# An antibody Fv against a zinc-binding protein

The target was a zinc-binding protein, possibly just one domain of it, and the binder was an antibody Fv with heavy and light variable domains.

Target sequence: MIQRQDYRKLPIVYACSGCSSAAQTANYIALKLDRDGEAEMSCISGVGGNVAHLVNIARSGRPIIALDGCPLACTLHCLAQRRISADYHLQLHEHGVRKKYHADFDREQADRIAAEVALEARRLRTQEDSEKNVDSEPTDCRTSKSGQA

Starting design: VH: DVQLQESGPSLVKPSQTLSLTCSVTGDSISLNELSWIRKFPGNRLEYMGYVNIAGNIHYNPSLKSRISITRDTSKNQYYLDLNSVTTEDTATYYCANNVIGYWGQGTLVTVSA VL: DIVLTQSPATLSVTPGNSVSLSCRASQSVKRDLHWYQQKSHESPRLLIKYARRRASGIPSRFRGRGRGTRFRLSINSVETEDFGMYFCQQSEDDTITFGGGTKLEIK

In silico complex, binder last:
């Protein structure tokens, strides 16, 4: 867990769910990025399920990294249902991750891929306008307006 | 790297159907979305419709009675049909992936007798 | 449909000076407002997404501001390659709409 870092300035990372080693690799990479302070992991099932607070986070304008373990691209599909697109999408099967059932994922492979995604997360972060947002709320999409609509 | 290219007739007669193809290279359309947009003389842009990665379609309500958007993932192509055209449909037609900001080159279609 | 009104329609500027372009929405589009540039004989190019975030490869002299119904695009120290048309576009509604454009031309 990162101390004292403003998570609101990080890219958001979503990872697909599932029982295969490829899906577990995606989840591990997302968690590692979050714990290393490279991206903030958020809940893809909340976006797919149209949970208002989680959809609002996804629509915040922050860069989005989407990690999919297999060609079905469930993470992208959940985002697309909310008319949200990823700024960076990684399909792990195209990066040497083989889908295995009833087996653990290759942690060294996952760490190498996580390092590559971390570079992309930094690139996305440095391209964002750093203008401060003084009206940020911790749990809701901001609904306060500073003036004329 | 990713390229979008519109193709189709440059001249269409009134009352006919305008049919355009958007060919995509450098990426698979099964993981992408695409919009059709046209630019009228005088620089006005009009969104026509889009298709998302799941194949779900949204049409501009002003065109809904005359427009059809489809795709063929095996050919990596999107298609636009606009029925019953008039001279007011004369425009440059673009296909675009609005999220990553890639637009095709555009193709001018003139509707004239 | 959400109407986007851009002003001015034409803006004449000497290179090196700074300009600001306006886009007003007929109802709130939150932060779902994007800016495009179209130079002569070229396709539109995304400059700014979600009101403030520069697209990849866009120089820092381009800056977006606003939320709700009032948005601005600033270009600090205009360069000769910046002349052309500028469009705003909203994606808050399912029916995407564009502004009428601002032509940026050499004074």

The site combined a helical patch (L76, H77, A80) with polar surroundings, including R59, R83, S85, D87 and an acidic loop around D129. The heavy chain covered the patch, while the light chain lay mostly against charged residues and loops. Numbering is sequential along each chain, rather than following an antibody scheme.

All structures and effects described here came from computer prediction, and none was confirmed by experiment. Each mutant was built on the best design so far and compared with it.

## The light-chain loops

The first mutant combined light R53→N and S56→T in CDR-L2. R53 had rested on the target's P63 and formed a salt bridge with its D87, while S56 only grazed the target's R123 and Q127. The pair was predicted to bind far worse and was dropped. No reliable pose emerged. Asparagine lacks arginine's reach and charge, so losing the bridge was a plausible cause, though the substitutions were not separated.

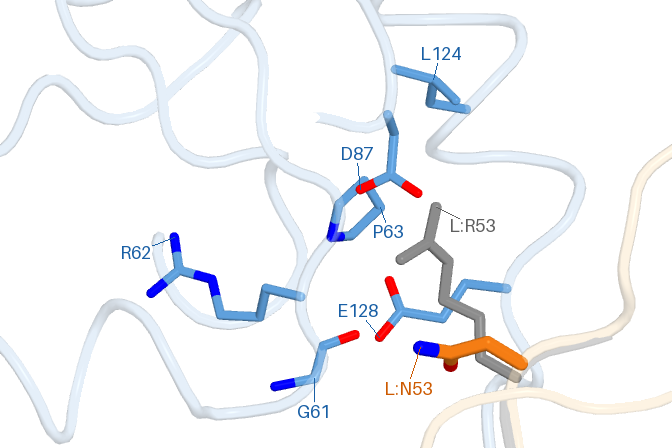
Light R53→N laid onto the earlier pose near the target's P63 and D87, with the old side chain gray, the new one orange and target residues blue. Each close-up shows one of several predicted models, with close polar atoms joined by dashes; the text follows the consensus of the predictions, so the two can differ.

Next came light S28→V in CDR-L1 and E92→Y in CDR-L3. S28 had no persistent target contact, and E92 just brushed the target's R59. Predicted binding was about the same, and neither was kept. The new side chains remained as peripheral as the old ones, although light R53 gained a hydrogen bond to the target's G61 backbone.

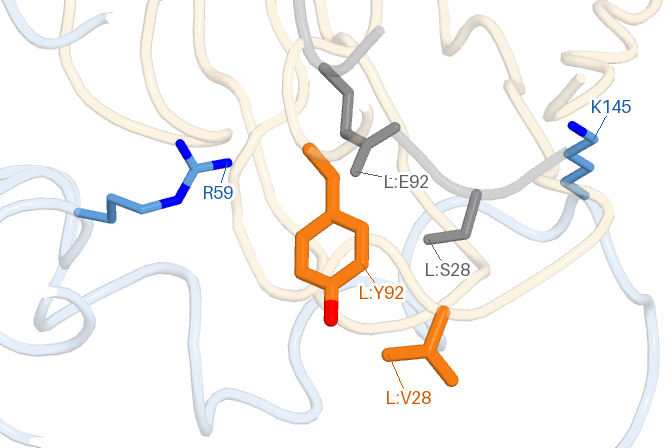
Light E92→Y and S28→V, with the target's R59 and K145.

## CDR-H1 and the light-chain contacts

Heavy L31→I altered a CDR-H1 residue that packed against the target's L76. This mutant was predicted to bind about as well and was set aside. The pose shifted, I31 made no lasting contact, and heavy V99 left the target's S85. In apparent compensation, heavy E33 formed a salt bridge with the target's R83, and heavy N52 packed on and hydrogen-bonded to its A80.

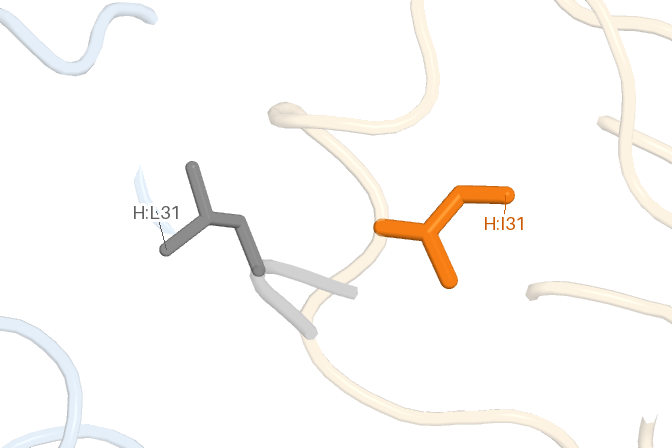
Heavy L31→I, with the old binder laid onto the new pose and no target residue close enough to draw.

Heavy L31→M and A54→S were then combined with light K49→N and D94→P. Heavy L31 had touched the target's L76, and A54 had skimmed its H77 and Q81. Light K49, a framework residue, had paired with the target's D87, and the D94 backbone had hydrogen-bonded to its R83. The combination was predicted to bind far worse and was discarded. It gave no dependable pose. Removing lysine's charge or constraining CDR-L3 with proline could have hurt, but no single substitution could be blamed.

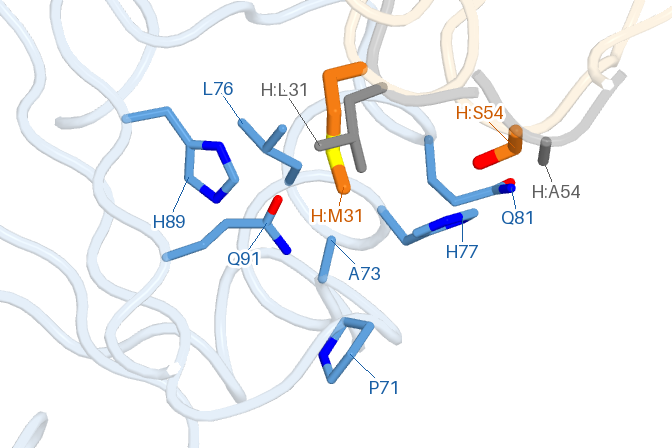
Heavy L31→M and A54→S laid onto the earlier pose, near the target's L76, H77 and Q81.

Light R31→Y replaced a CDR-L1 arginine that lay against the target's S60 and hydrogen-bonded to its backbone. The prediction was for worse binding, so arginine stayed. Tyrosine preserved the packing but not the hydrogen bond. The light E92 backbone gained a bond to the target's R59, while heavy L31 lost the target's L76 and light D94 lost its bond to R83. The ring seemed a poor stand-in for a long, flexible donor.

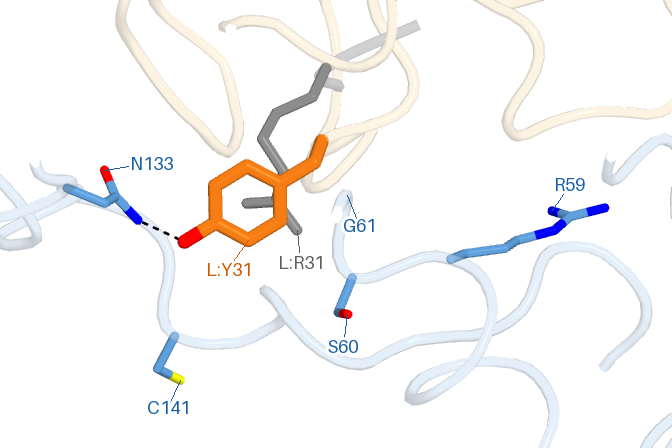
Light R31→Y beside the target's R59, S60 and G61.

Heavy L31→S placed a small polar residue where leucine had met the target's L76. It was predicted to bind far worse, yielded no trustworthy pose and was rejected. Since isoleucine had been tolerated even without that contact, the position may have needed hydrophobic bulk, perhaps to support the loop, more than one particular pairing.

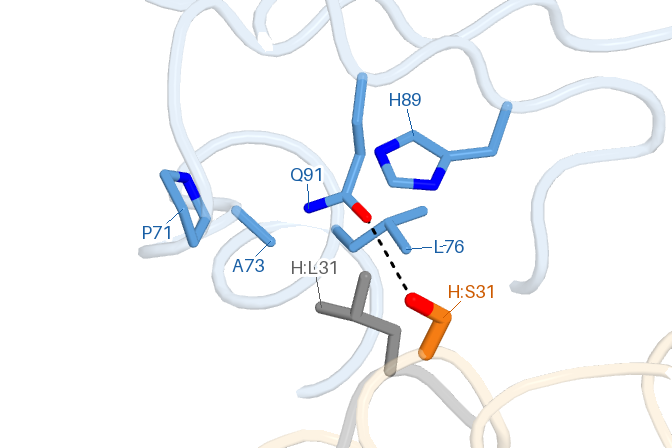
Heavy L31→S near the target's A73 and L76.

Heavy N32→H in CDR-H1 was paired with light S91→G in CDR-L3. N32 had made no steady contact, and S91 had barely reached the target's R59. This mutant was predicted to bind better and became the best design so far. H32 stayed out of contact, but the G91 backbone hydrogen-bonded to the target's R59 and R83. Light R53 also bonded to the target's G61 backbone, while light D94 lost its bond to R83. Glycine may have opened the loop's backbone to the arginines, although a contribution from histidine could not be excluded.

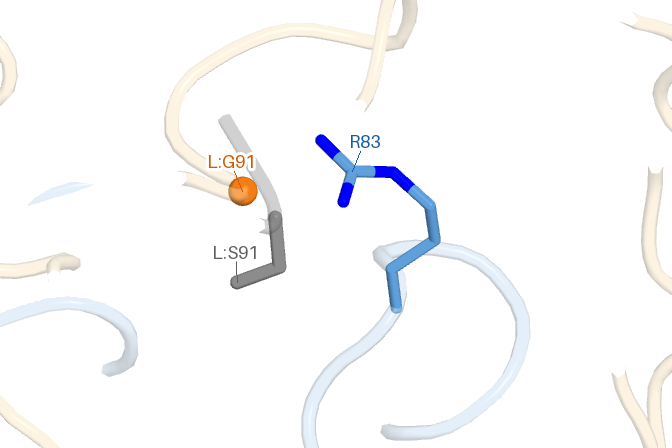
Light S91→G with the target's R83.

Light R31→L changed an arginine that by now only brushed the target's S60 and E128. Binding was predicted to be worse, and leucine was not kept. It barely met S60, the pose moved, and light R63 lost its salt bridge to the target's D129. With tyrosine also disfavored, a positive charge near the acidic loop may have helped orient the light chain.

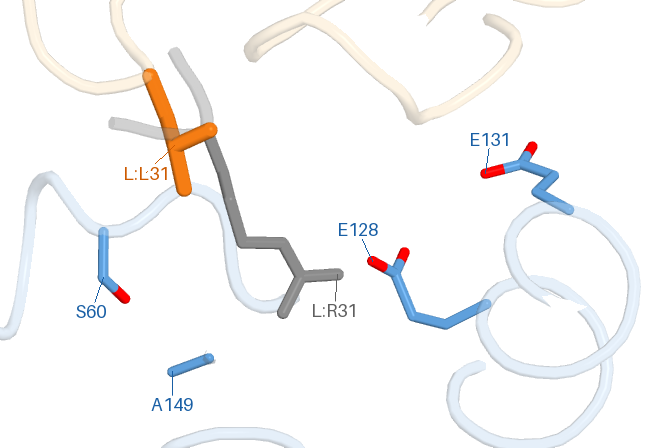
Light R31→L with the target's S60, E128 and E131.

## CDR-L2 and the surrounding interface

The next mutant carried heavy E33→I and A54→S with light D32→V and R52→S. Heavy E33 had grazed the target's S85, and A54 its H77 and Q81. Light D32 had formed a salt bridge with the target's R59, and R52 had leaned on its E128. Together they were predicted to bind better, and all were carried forward.

Heavy I33 packed on the target's A80 and R83, and S54 hydrogen-bonded to its H77 and Q81. Light V32 and Y50 packed on the target's R59, which found a new salt-bridge partner in light E92. Light S52 hydrogen-bonded to the target's D129, S130 and E131, partly through backbone, although light R63 lost its bridge to D129. The smaller serine probably let that loop approach, while the hydrophobic residues suited the arginines' aliphatic stems. The credit belonged to the set as a whole.

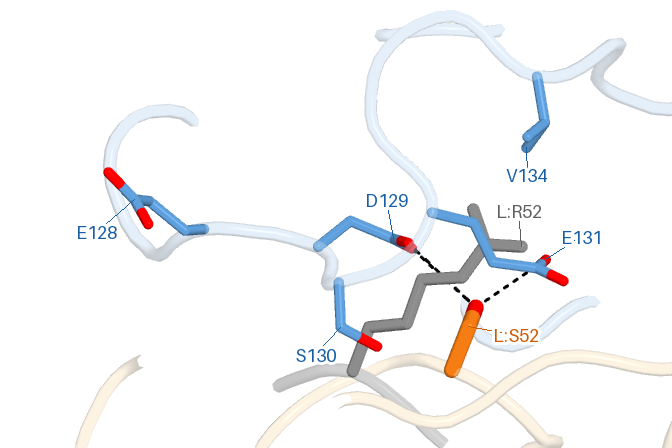
Light R52→S against the target's E128, D129, S130 and E131.

Light A55→L enlarged a CDR-L2 residue with no regular target contact. It left predicted binding essentially unchanged and was not adopted. Leucine made no steady contact either, so its bulk apparently had nothing to fill, and light Y50 slipped off the target's S60.

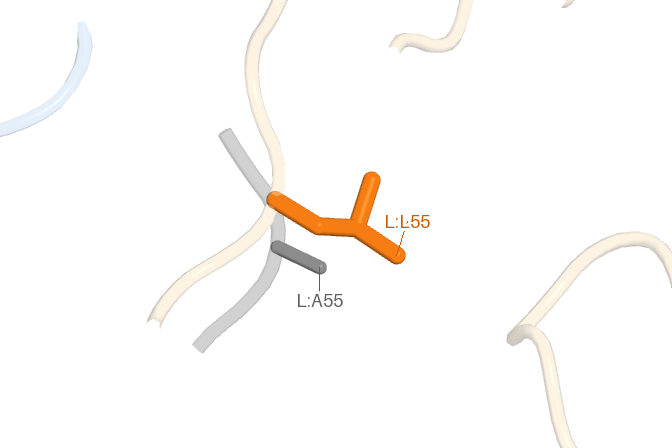
Light A55→L, with no target residue close enough to draw.

Light K49→Y replaced the framework lysine paired with the target's D87. On its own, this substitution was predicted to bind far worse, and lysine was retained. Tyrosine hydrogen-bonded to D87, but light R53 lost its salt bridge there too. New bonds from light R53 and R63 to the backbone of the target's Q127 and S130 did not make up for it. Together with the earlier mutants carrying K49→N or R53→N, this suggested that D87 needed positive partners.

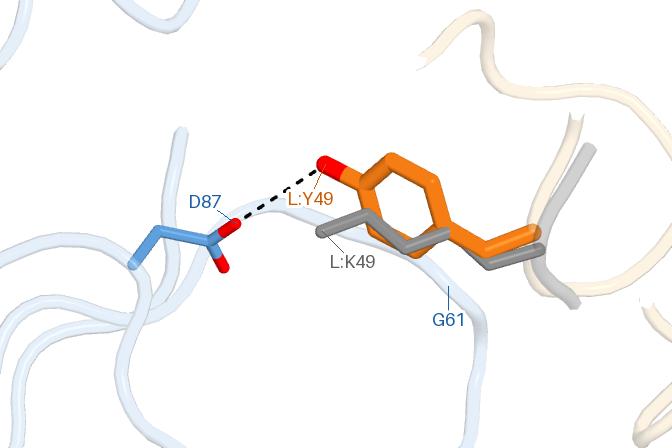
Light K49→Y with the target's G61 and D87.

Light R54→D reversed a charge that lay loosely against the target's E128, D129 and S130. No real change in binding was predicted, and arginine remained. Aspartate made no steady contact, so it was probably too distant for repulsion to matter much.

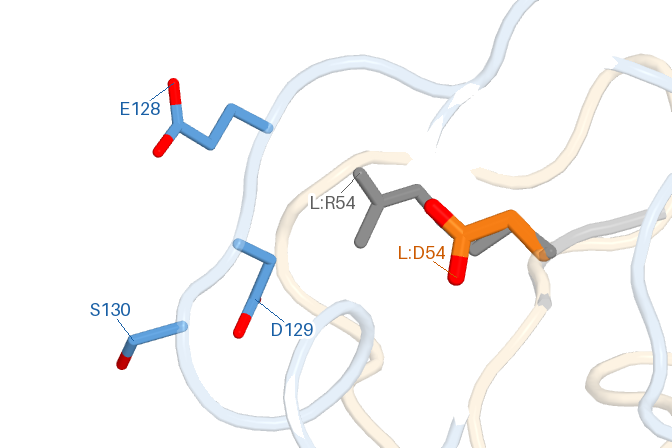
Light R54→D near the target's E128, D129 and S130.

## CDR-H2 and CDR-H3

Heavy I53→P changed a CDR-H2 residue that packed on the target's L76, H77 and A80. The proline mutant was predicted to bind better and became the best design so far. P53 kept H77 and A80 but gave up L76. Heavy L31 gained the target's A73, while heavy S54 lost its bond to H77. These exchanges did not clearly explain the gain, though proline may have stiffened the loop in a suitable shape.

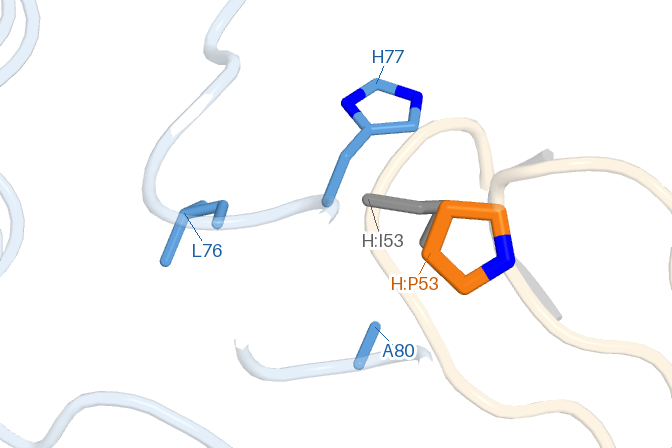
Heavy I53→P against the target's L76, H77 and A80.

Heavy I100→D in CDR-H3 came with light I96→V in CDR-L3. I100 had packed on the target's S85, and I96 had lightly touched its R83. The pair was predicted to bind worse and was left behind. D100 hydrogen-bonded to S85, and V96 still grazed R83. The pose shifted, heavy L31 lost the target's A73, and light R54 replaced light S52 in packing on its E131. A charge in place of nonpolar packing may have cost more than the hydrogen bond returned.

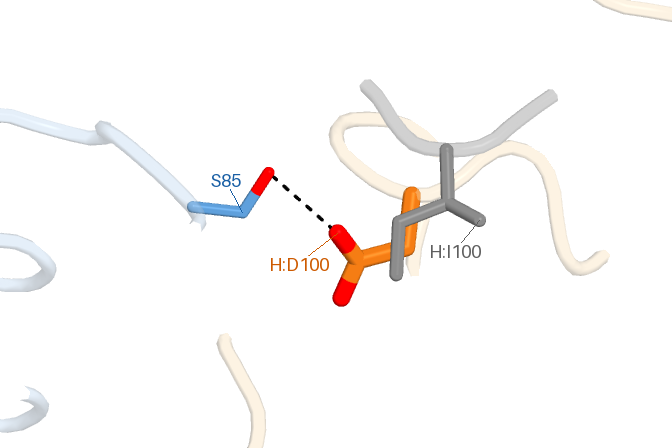
Heavy I100→D with the target's S85.

Light I96→V, at the edge of the target's R83, was also tried with heavy G101→R, where glycine had made no stable contact. This mutant was predicted to bind about equally well and was not kept. R101 found no partner, V96 still skimmed R83, and heavy V99 lost the target's S85. Valine's apparent tolerance here pointed to I100→D as the likelier cause of the preceding loss.

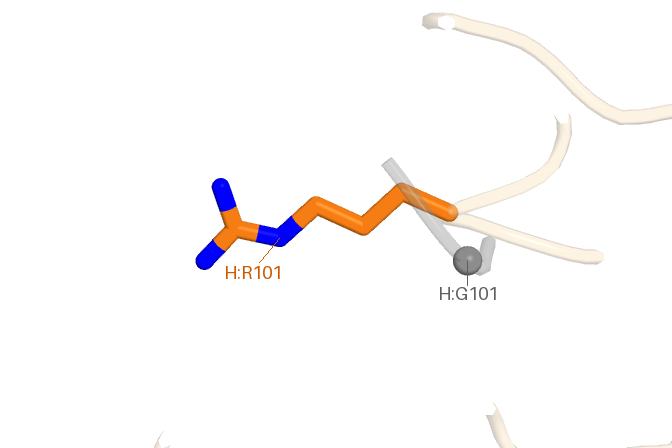
Heavy G101→R, with no target residue close enough to draw.

## The interface as a whole

The best design overall carried heavy N32→H, E33→I, I53→P and A54→S, with light D32→V, R52→S and S91→G. It was predicted to bind far better than the starting design, with a confidently modelled interface.

Final design: VH: DVQLQESGPSLVKPSQTLSLTCSVTGDSISLHILSWIRKFPGNRLEYMGYVNPSGNIHYNPSLKSRISITRDTSKNQYYLDLNSVTTEDTATYYCANNVIGYWGQGTLVTVSA VL: DIVLTQSPATLSVTPGNSVSLSCRASQSVKRVLHWYQQKSHESPRLLIKYASRRASGIPSRFRGRGRGTRFRLSINSVETEDFGMYFCQQGEDDTITFGGGTKLEIK

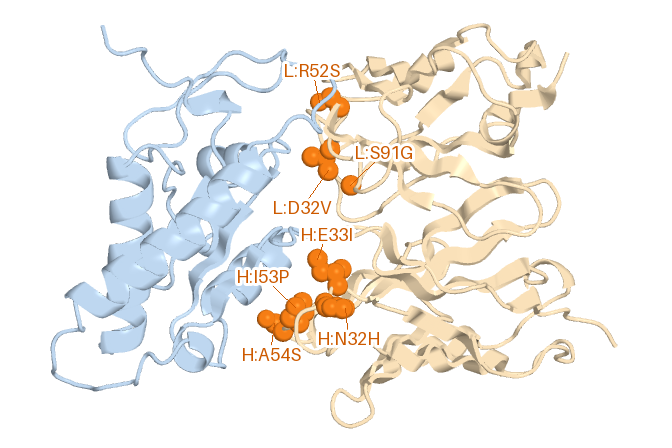
The final complex, with the target pale blue, the binder pale orange and side chains that differ from the start as orange spheres.

The predictions favored nonpolar side chains over the target's helical patch and S85: leucine at heavy 31, isoleucine at 33 and 100, and proline at 53. At the target's D87 they favored positive partners, light K49 and R53, and they preferred arginine at light 31. The target's R59 and R83 were best met by CDR-L3 backbone and the acidic light E92 and D94, with light V32 packing on R59. Glycine at light 91 and serine at light 52, the latter against the acidic loop, suited close backbone contact, though both were tested only in combination.

The predictions argued against neutralizing the partners of D87, putting serine at heavy 31, placing tyrosine or leucine at light 31 and, less certainly, introducing an acid at heavy 100. Substitutions at positions out of the target's reach generally offered little.